Mutating an Antibody Fv Against a Bacterial 3-Hydroxyacyl-CoA Dehydrogenase Family Protein

The starting design was an antibody Fv set against several helices and neighboring loops of its target, a bacterial protein of the 3-hydroxyacyl-CoA dehydrogenase family, or possibly one domain of it. All structures and effects on binding described here came from computation rather than experiment.

Target sequence: IPVRKEKAGYVLDSLLVPLLNAAADLAAGGYAEPEDVDKVWRIATGAPMGPFQIYDIIRLNTPYNILSHGDEHAQSLAAWLKENYIDKGRLGIASGEGFYSYKPSAD

Starting design: VH: EVQLQQSGTVLARPGASVKMSCEASGYTFTGHSIHWLKKRPGQGLEWIGTIEPYDGDTSYNQRFKGKAKLTAVTSTSTAYMELSSLTNEDSAVYYCTRATLIVSWFEFIDYWGQGTTLTVSS VL: DIQMTQTTSSLSASLGDRVTISCRASQDIEHQLTWYQQKPDGTVKLLIYYSVIRASGVPSRFSGSGSGTDYSLTISNLEQEDVANYFCQQNYDLPWTFGGGTKLEIK

The two are predicted to dock like this:
């Protein structure tokens, strides 16, 4: 069972859901690339990871499942995740690729 | 630059108690947990326990319940560990470490103190 | 408790070599594996967390891999400064537990 802080963990996860959705909106709308969103977040907040790096830890299927049961906008975002990442096998660290690559460099 | 400055070497007699400190700087002290570790020569590291500075909540390895007591003082950004009823088995290097929580189920140590050496001898 | 095993206690290699250090967990730890470097002066620093993510400031010649129970740290193009003890830690469940370490020396 993973290490968990009851109160701090609940607060953190509650804030992460809207953050991840907002980050995906920026990328899906063509406003910014995932890597640039993460850079801005890390620089501006001092956080060790940006939202798309966090997507890759939690696996893209989790936010996809949540969004696919939401309203029309949420479902369009779910479709964006599915078409551009999930259908291509890019599910996150566990699959070797997500928004980023975690495969060893070839050379 | 995150730093964890630990108190100096301690020489103690069996049966005594010792309180060592870990002074944090370069980050918001209440935003990160502190984990304490024990390293004996020829043995691997052992996790002693953790403290949440913002509310003082603690969790201990069962092997150290009653031996170690963790506290934190937010006004000085300092964590403390008290070891009681010392024996030769308590002779070790003790580390304080900072951890970062990414999501509710994932936390990792990102910074280490320099260690405090405790020698217990008669 | 989850047992962490590093079967190789010491390694000797030449400058420029590529070495791989192994770490095995007694159960699936779902990528929650951290690698540390302890220099001869005793200082300990984070290298890799979540099995594959390089910490800030860590050279790209360090990489992590693995899944399930079996994880590895690879150091390419060995440099003299890489003389250190390398040990793994699972942060999947409390109590957190550590491998016994692998001391790397340059011949």
């Amino acid at each position: 069972i993973p290490v968990r802080k009851e109160k701090a963990g609940y607060v953190l996860d509650s804030l992460l859901v809207p953050l991840l959705n907002a980050a995906a909106d920026l990328a899906a709308g063509g406003y910014a690339e995932p890597e640039d969103v993460d850079k801005v977040w890390r620089i501006a907040t001092g956080a060790p990871m940006g939202p798309f790096q966090i997507y890759d830890i939690i696996r893209l299927n989790t936010p996809y499942n949540i969004l696919s049961h939401g309203d029309e906008h949420a479902q369009s975002l779910a479709a964006w995740l599915k078409e551009n990442y999930i259908d291509k096998g890019r599910l996150g660290i566990a699959s070797g690729e997500g928004f980023y690559s975690y495969k060893p460099s070839a050379d | 630059e995150v730093q964890l400055q630990q108190s100096g070497t301690v020489l103690a007699r069996p049966g005594a108690s010792v309180k060592m400190s870990c002074e944090a700087s370069g980050y918001t002290f209440t935003g990160h947990s502190i984990h304490w570790l024990k390293k004996r020569p020829g043995q691997g590291l052992e996790w002693i326990g953790t403290i949440e500075p913002y509310d003082g909540d603690t969790s201990y390895n069962q092997r150290f319940k009653g031996k170690a007591k963790l506290t934190a003082v937010t006004s000085t950004s300092t964590a403390y560990m008290e070891l009681s009823s010392l024996t030769n088995e308590d002779s070790a290097v003790y580390y304080c470490t900072r951890a970062t929580l990414i999501v509710s189920w994932f936390e990792f140590i990102d910074y280490w103190g320099q260690g405090t050496t405790l020698t217990v001898s008669s | 408790d989850i047992q962490m095993t590093q079967t190789t206690s010491s390694l000797s290699a030449s400058l420029g070599d590529r070495v791989t250090i192994s770490c095995r967990a007694s159960q699936d730890i779902e990528h929650q594996l951290t690698w540390y470097q302890q220099k001869p002066d005793g200082t300990v620093k984070l290298l890799i967390y979540y099995s594959v993510i390089r910490a800030s400031g860590v050279p790209s010649r360090f990489s992590g891999s693995g899944s399930g129970t079996d994880y590895s740290l690879t150091i390419s193009n060995l440099e003299q400064e890489d003389v250190a003890n390398y040990f793994c830690q699972q942060n999947y469940d409390l109590p957190w537990t550590f491998g016994g370490g692998t001391k790397l020396e340059i011949k």

Residues are numbered sequentially along each chain, not by an antibody convention. The heavy-chain CDR-H3 loop lay along the target's helices, with Leu101 on target Leu12, Ile102 on Met49 and Ile54, and Val103 on Leu16. In the same loop, Ser104 rested on target Gly9 and hydrogen-bonded to Asp13, Trp105 covered Ile57 and Ile58, Phe106 met Ile57, and Glu107 formed a salt bridge with Lys5. Light-chain Tyr50, Val52 and Ile53 shared a patch made of target Ile57, Ile93 and Tyr102, while light-chain His31 touched target Ala94. Each candidate was made from, and compared with, the best design so far, called the baseline.

(1) The light-chain mutations E30D, in CDR-L1, and D93N, in CDR-L3, were made together. Neither original residue had a steady contact with the target. By the model, the candidate was more likely to bind, and it became the baseline. Asp30 formed a salt bridge with target Arg59, while Asn93 made no stable contact. The shorter acid may have placed its charge better, although the gain could not be assigned to either mutation alone.

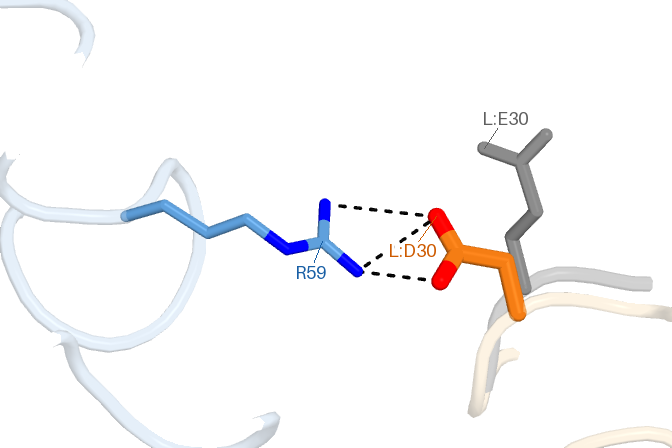
Light-chain E30D near target Arg59, with the old side chain in gray, the new one in orange and the target in blue. Throughout, dashed lines are the polar contacts of just the one model drawn; the text goes by what most predictions agree on, which may be fewer bonds.

(2) Light-chain D30S replaced the aspartate paired with target Arg59 by a small, neutral residue. The model judged this candidate less likely to bind, and Asp30 stayed. Ser30 had no lasting contact with the target, which suggested that an acid positioned to meet Arg59 was a real asset.

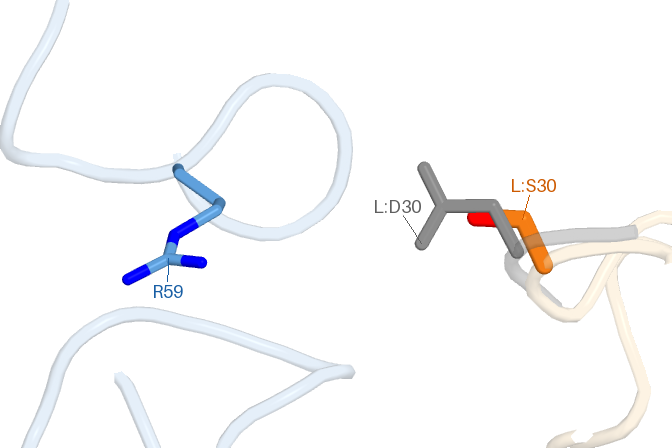
Light-chain D30S and target Arg59.

(3) Light-chain L94I changed the branching of a CDR-L3 side chain that had no steady target contact. The predicted likelihood of binding was about the same, so the baseline stood. Ile94 did not engage the target either, and its shape probably had little to act on.

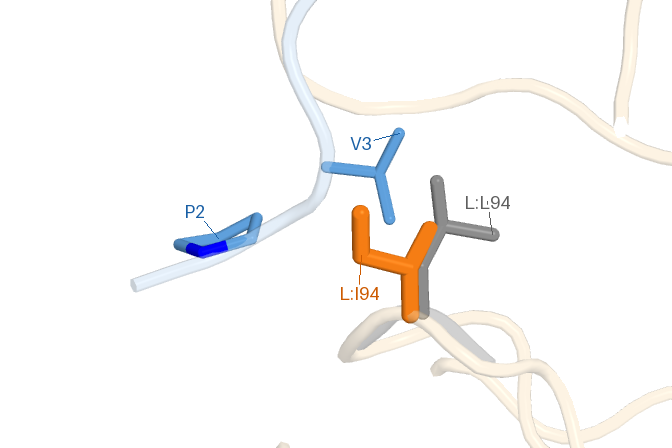
Light-chain L94I with target Pro2 and Val3.

(4) In CDR-H2, heavy-chain E52L put a hydrophobic residue in place of a glutamate that formed a salt bridge with target Arg4. Binding became less likely in the model, and the mutation was dropped. Leu52 found no regular partner. A hydrocarbon side chain evidently offered this basic loop nothing to replace the charge pair.

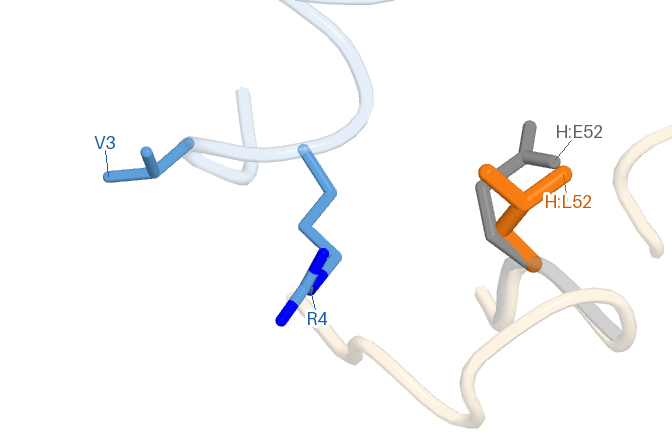
Heavy-chain E52L with target Val3 and Arg4.

(5) Heavy-chain F108L was combined with light-chain D30E. Phe108, in CDR-H3, had no steady target contact, whereas Asp30 was paired with target Arg59. This candidate was far less likely to bind, by the model, and was discarded. No reliable pose emerged, so its contacts could not be read. Because the starting design had docked with Glu30, the loss of Phe108, perhaps a support for its loop, was a plausible cause, but it was not tested separately.

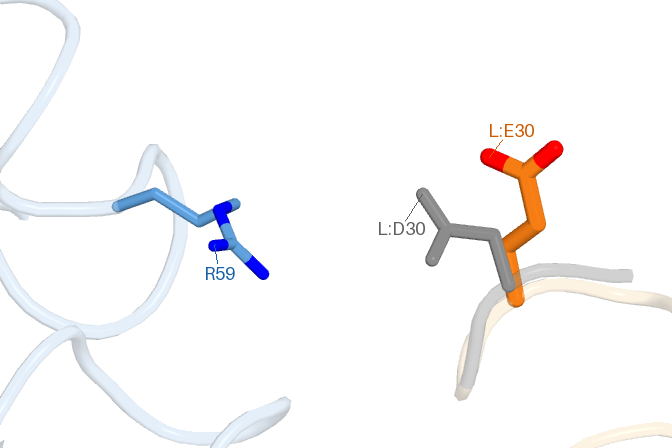
Light-chain D30E and target Arg59.

(6) Light-chain V52L enlarged a CDR-L2 residue that lay against target Ile93 and Tyr102. The model rated the result less likely to bind, and valine was retained. Leu52 reached the same two residues, but the pose shifted, and heavy-chain Thr100 came against target Pro48. The site may have had too little room to accept a longer side chain without displacing the antibody.

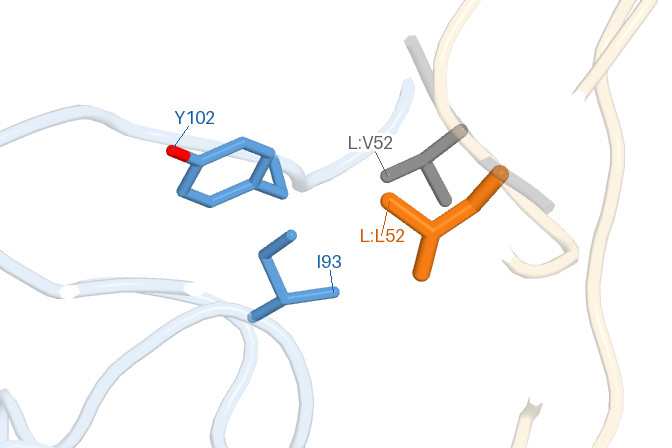
Light-chain V52L with target Ile93 and Tyr102.

(7) Heavy-chain L101R was paired with light-chain V52A. Leu101 had rested on target Leu12, and Val52 on target Ile93 and Tyr102. Together the mutations made binding less likely, by the model, and neither was kept. Arg101 still met Leu12, Ala52 only grazed its two partners, and heavy-chain Thr100 gained contact with target Pro48. Either a charge on a hydrophobic surface or thinner packing at position 52 could have been responsible.

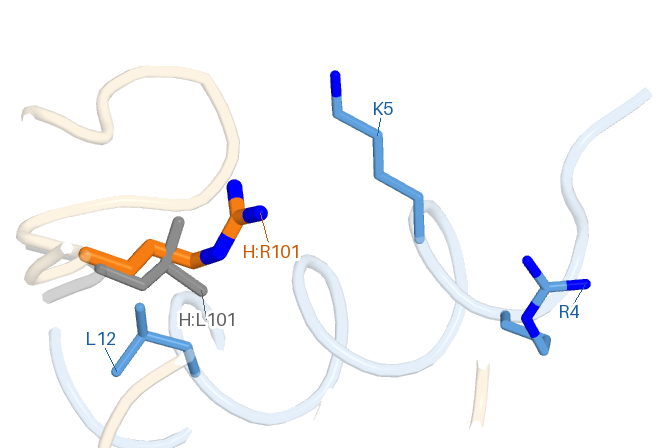
Heavy-chain L101R with target Arg4, Lys5 and Leu12.

(8) Heavy-chain T50N introduced an amide at a CDR-H2 position with no steady target contact. By the model, the candidate was about as likely to bind as the baseline, which remained in place. Asn50 brushed target Lys5, and heavy-chain Phe106 lost its contact with target Ile57. So faint a touch from a neutral group apparently added little.

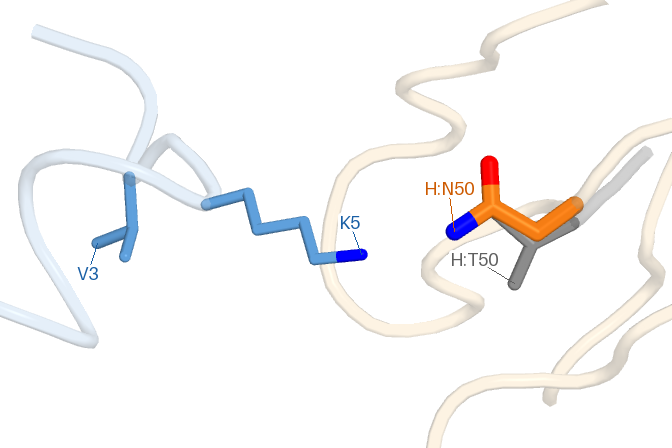
Heavy-chain T50N with target Val3 and Lys5.

(9) Light-chain L94F placed an aromatic ring where leucine had made no stable contact. The modelled chance of binding hardly moved, and Leu94 stayed. Phe94 also failed to engage the target, consistent with a position that tolerated different hydrophobic shapes. Elsewhere, light-chain Arg18 formed a salt bridge with the target's terminal Asp107, without evident benefit.

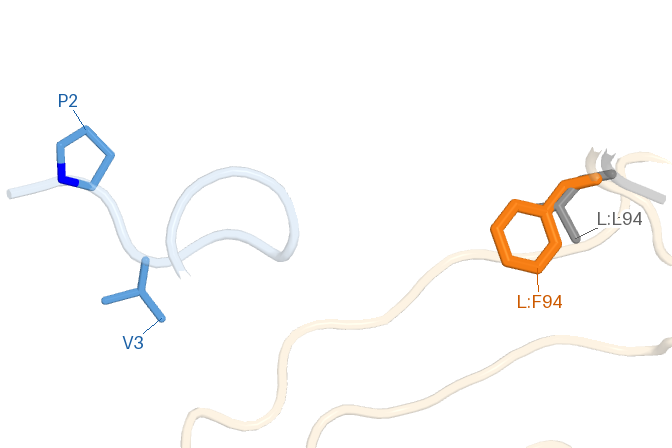
Light-chain L94F with target Pro2 and Val3.

(10) Light-chain V52Y substituted a phenolic ring for the valine on target Ile93 and Tyr102. The model found the candidate far less likely to bind, and it was set aside. It could not be placed on the target with confidence. Taken with the leucine result, this suggested a confined site that suited a compact side chain and grew harder to fit as bulk increased.

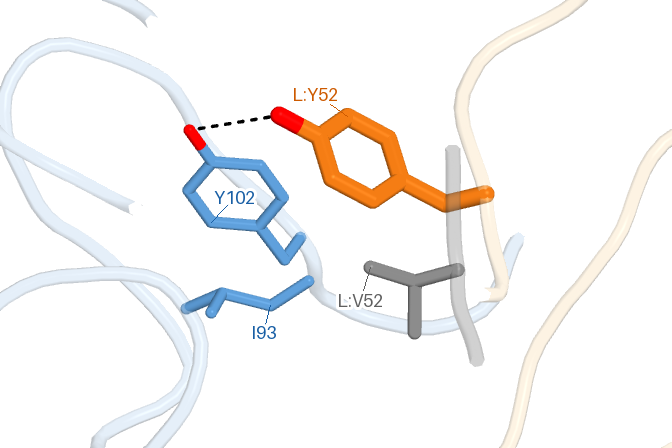
Light-chain V52Y with target Ile93 and Tyr102.

(11) Heavy-chain T50D put an acid in place of the CDR-H2 threonine, which lacked a steady target contact. This candidate was more likely to bind, according to the model, and became the new baseline. Asp50 formed a salt bridge with target Lys5, and heavy-chain Leu101 gained contact with target Ala8. Since the similarly sized asparagine had made no difference, the negative charge was the probable source of the gain.

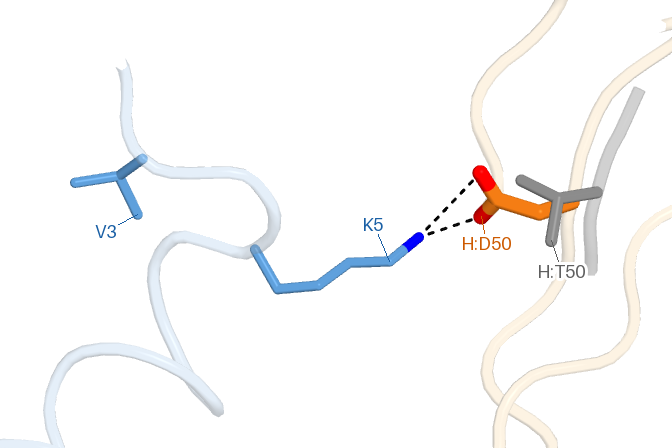
Heavy-chain T50D with target Val3 and Lys5.

(12) Light-chain N93A removed an amide that by then lightly touched target Pro2 and Arg4. Binding was predicted to be about as likely as before, and the baseline kept Asn93. Ala93 made no steady contact, so those glancing interactions seemed dispensable.

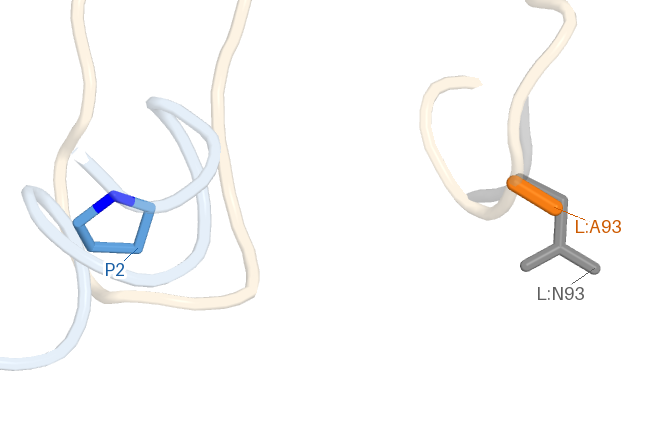
Light-chain N93A and target Pro2.

(13) Heavy-chain W105A reduced to a methyl group the CDR-H3 side chain that covered target Ile1, Ile57 and Ile58. By the model, binding became far less likely, and tryptophan was retained. Ala105 held none of those contacts, and a new hydrogen bond from light-chain Tyr50 to the backbone of target Ile57 did not compensate. The broad indole ring probably anchored the loop by burying hydrophobic surface that alanine could not reach.

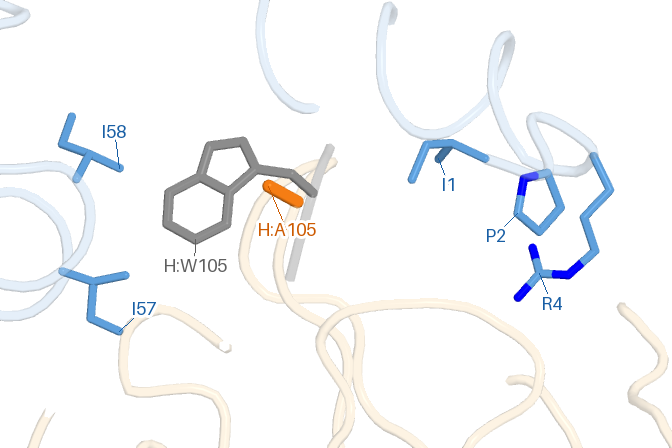
Heavy-chain W105A with target Ile1, Pro2, Arg4, Ile57 and Ile58.

(14) Heavy-chain D55Q exchanged a CDR-H2 aspartate, which had no steady target contact, for a longer, neutral residue. The candidate was about equally likely to bind in the model and was not carried forward. Gln55 just reached target Lys7. Unlike the acids at heavy-chain positions 50 and 52, Asp55 had formed no salt bridge, which may explain why its charge was not missed.

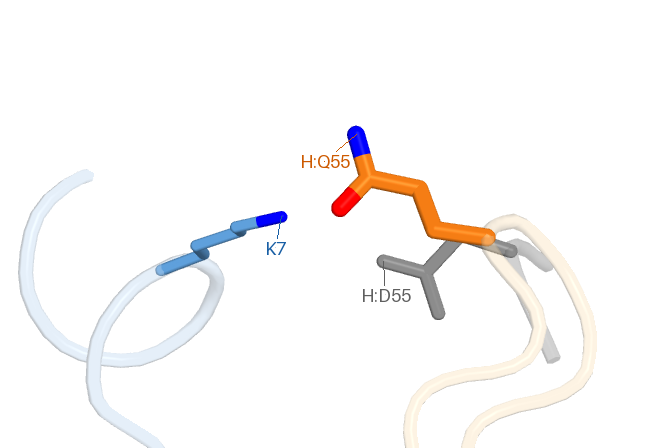
Heavy-chain D55Q and target Lys7.

(15) Heavy-chain L101R was combined with light-chain L94S. In this baseline, Leu101 lay against target Arg4, Ala8 and Leu12, while Leu94 skimmed target Arg4. The model made this candidate less likely to bind, and both leucines stayed. Arg101 kept only Leu12, Ser94 had no steady contact, and light-chain Tyr50 gained a hydrogen bond to the backbone of target Ile57. Arginine plausibly fitted poorly between a nonpolar helix face and a basic loop, but neither candidate containing it had isolated its effect.

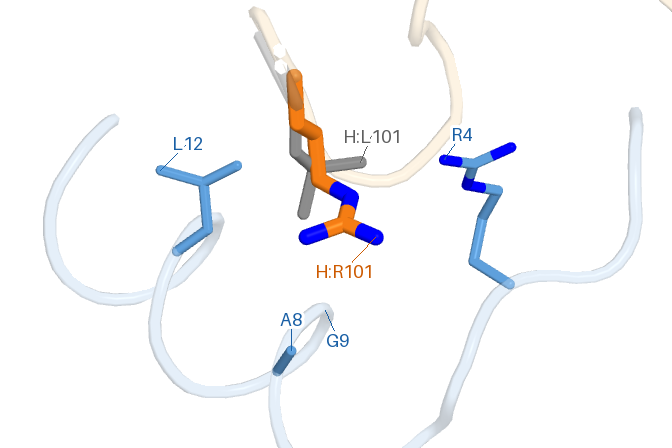
Heavy-chain L101R with target Arg4, Ala8, Gly9 and Leu12.

(16) Light-chain Y50H put a smaller, more polar ring at the CDR-L2 position resting on target Ile57 and Ile93. The result was less likely to bind, by the model, so Tyr50 remained. His50 touched both isoleucines, and heavy-chain Ile102 regained a contact with target Ile54 seen in the starting design. The contacts alone did not explain the decline, though histidine may have covered the nonpolar patch less well.

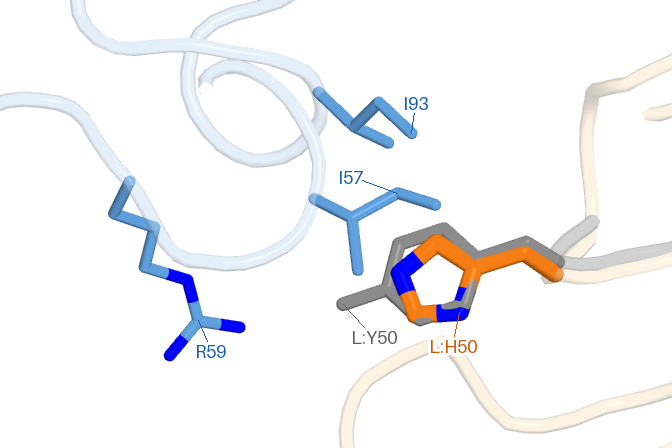
Light-chain Y50H with target Ile57, Arg59 and Ile93.

(17) Light-chain Y49V shortened a framework residue that made only marginal contact with target Pro48 and Met49. The model judged the candidate more likely to bind, and it became the baseline. Val49 packed against Met49. In the heavy chain, Thr100 and Phe108 gained contact with target Pro48 and Ile102 with target Ile54, while Phe106 lost target Ile57. Removing the bulky ring may have let CDR-H3 settle closer to the target's Pro48 loop.

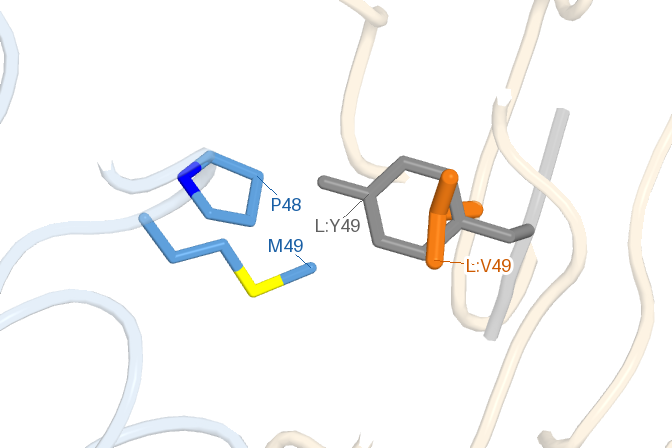
Light-chain Y49V with target Pro48 and Met49.

Candidate 17 was the best design overall, carrying heavy-chain T50D and light-chain E30D, Y49V and D93N. By the model, it was far more likely to bind than the starting design, and its interface was predicted with confidence.

Final design: VH: EVQLQQSGTVLARPGASVKMSCEASGYTFTGHSIHWLKKRPGQGLEWIGDIEPYDGDTSYNQRFKGKAKLTAVTSTSTAYMELSSLTNEDSAVYYCTRATLIVSWFEFIDYWGQGTTLTVSS VL: DIQMTQTTSSLSASLGDRVTISCRASQDIDHQLTWYQQKPDGTVKLLIVYSVIRASGVPSRFSGSGSGTDYSLTISNLEQEDVANYFCQQNYNLPWTFGGGTKLEIK

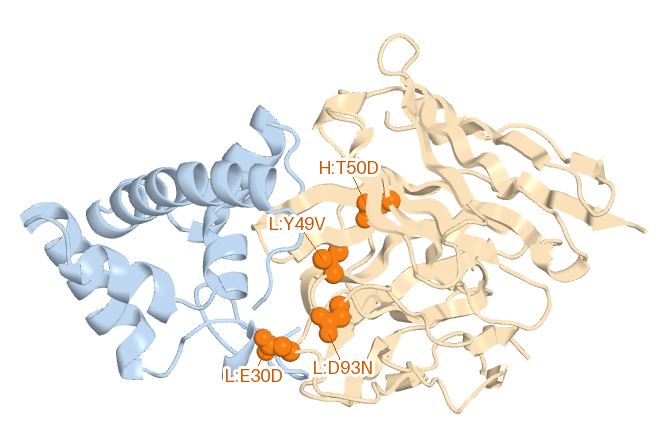
The final complex, with the target in pale blue, the binder in pale orange and the side chains that differ from the start as orange spheres.

The predictions favored a hydrophobic center bordered by well-placed acids. At the center, heavy-chain Trp105 supplied a large ring for target Ile1, Ile57 and Ile58, with heavy-chain Leu101, Ile102 and Val103 providing aliphatic packing along the helices. Heavy-chain Ser104, never varied, hydrogen-bonded to target Asp13 and the Arg4 backbone. In the light chain, tyrosine was preferred to histidine at position 50, over target Ile57 and Ile93, and compact valines suited position 52, against target Ile93 and Tyr102, and position 49, against target Met49.

At the border, the predictions favored heavy-chain Asp50 and Glu52 facing the basic loop of target Arg4 and Lys5, and light-chain Asp30 facing target Arg59. Light-chain positions 93 and 94 and heavy-chain position 55 were indifferent to the single mutations tried. The changes to avoid were removing a paired acid, stripping away the Trp105 ring and adding bulk at light-chain position 52. Arginine at heavy-chain position 101, leucine at heavy-chain position 108 and alanine at light-chain position 52 were also suspect, although each had appeared only alongside another mutation.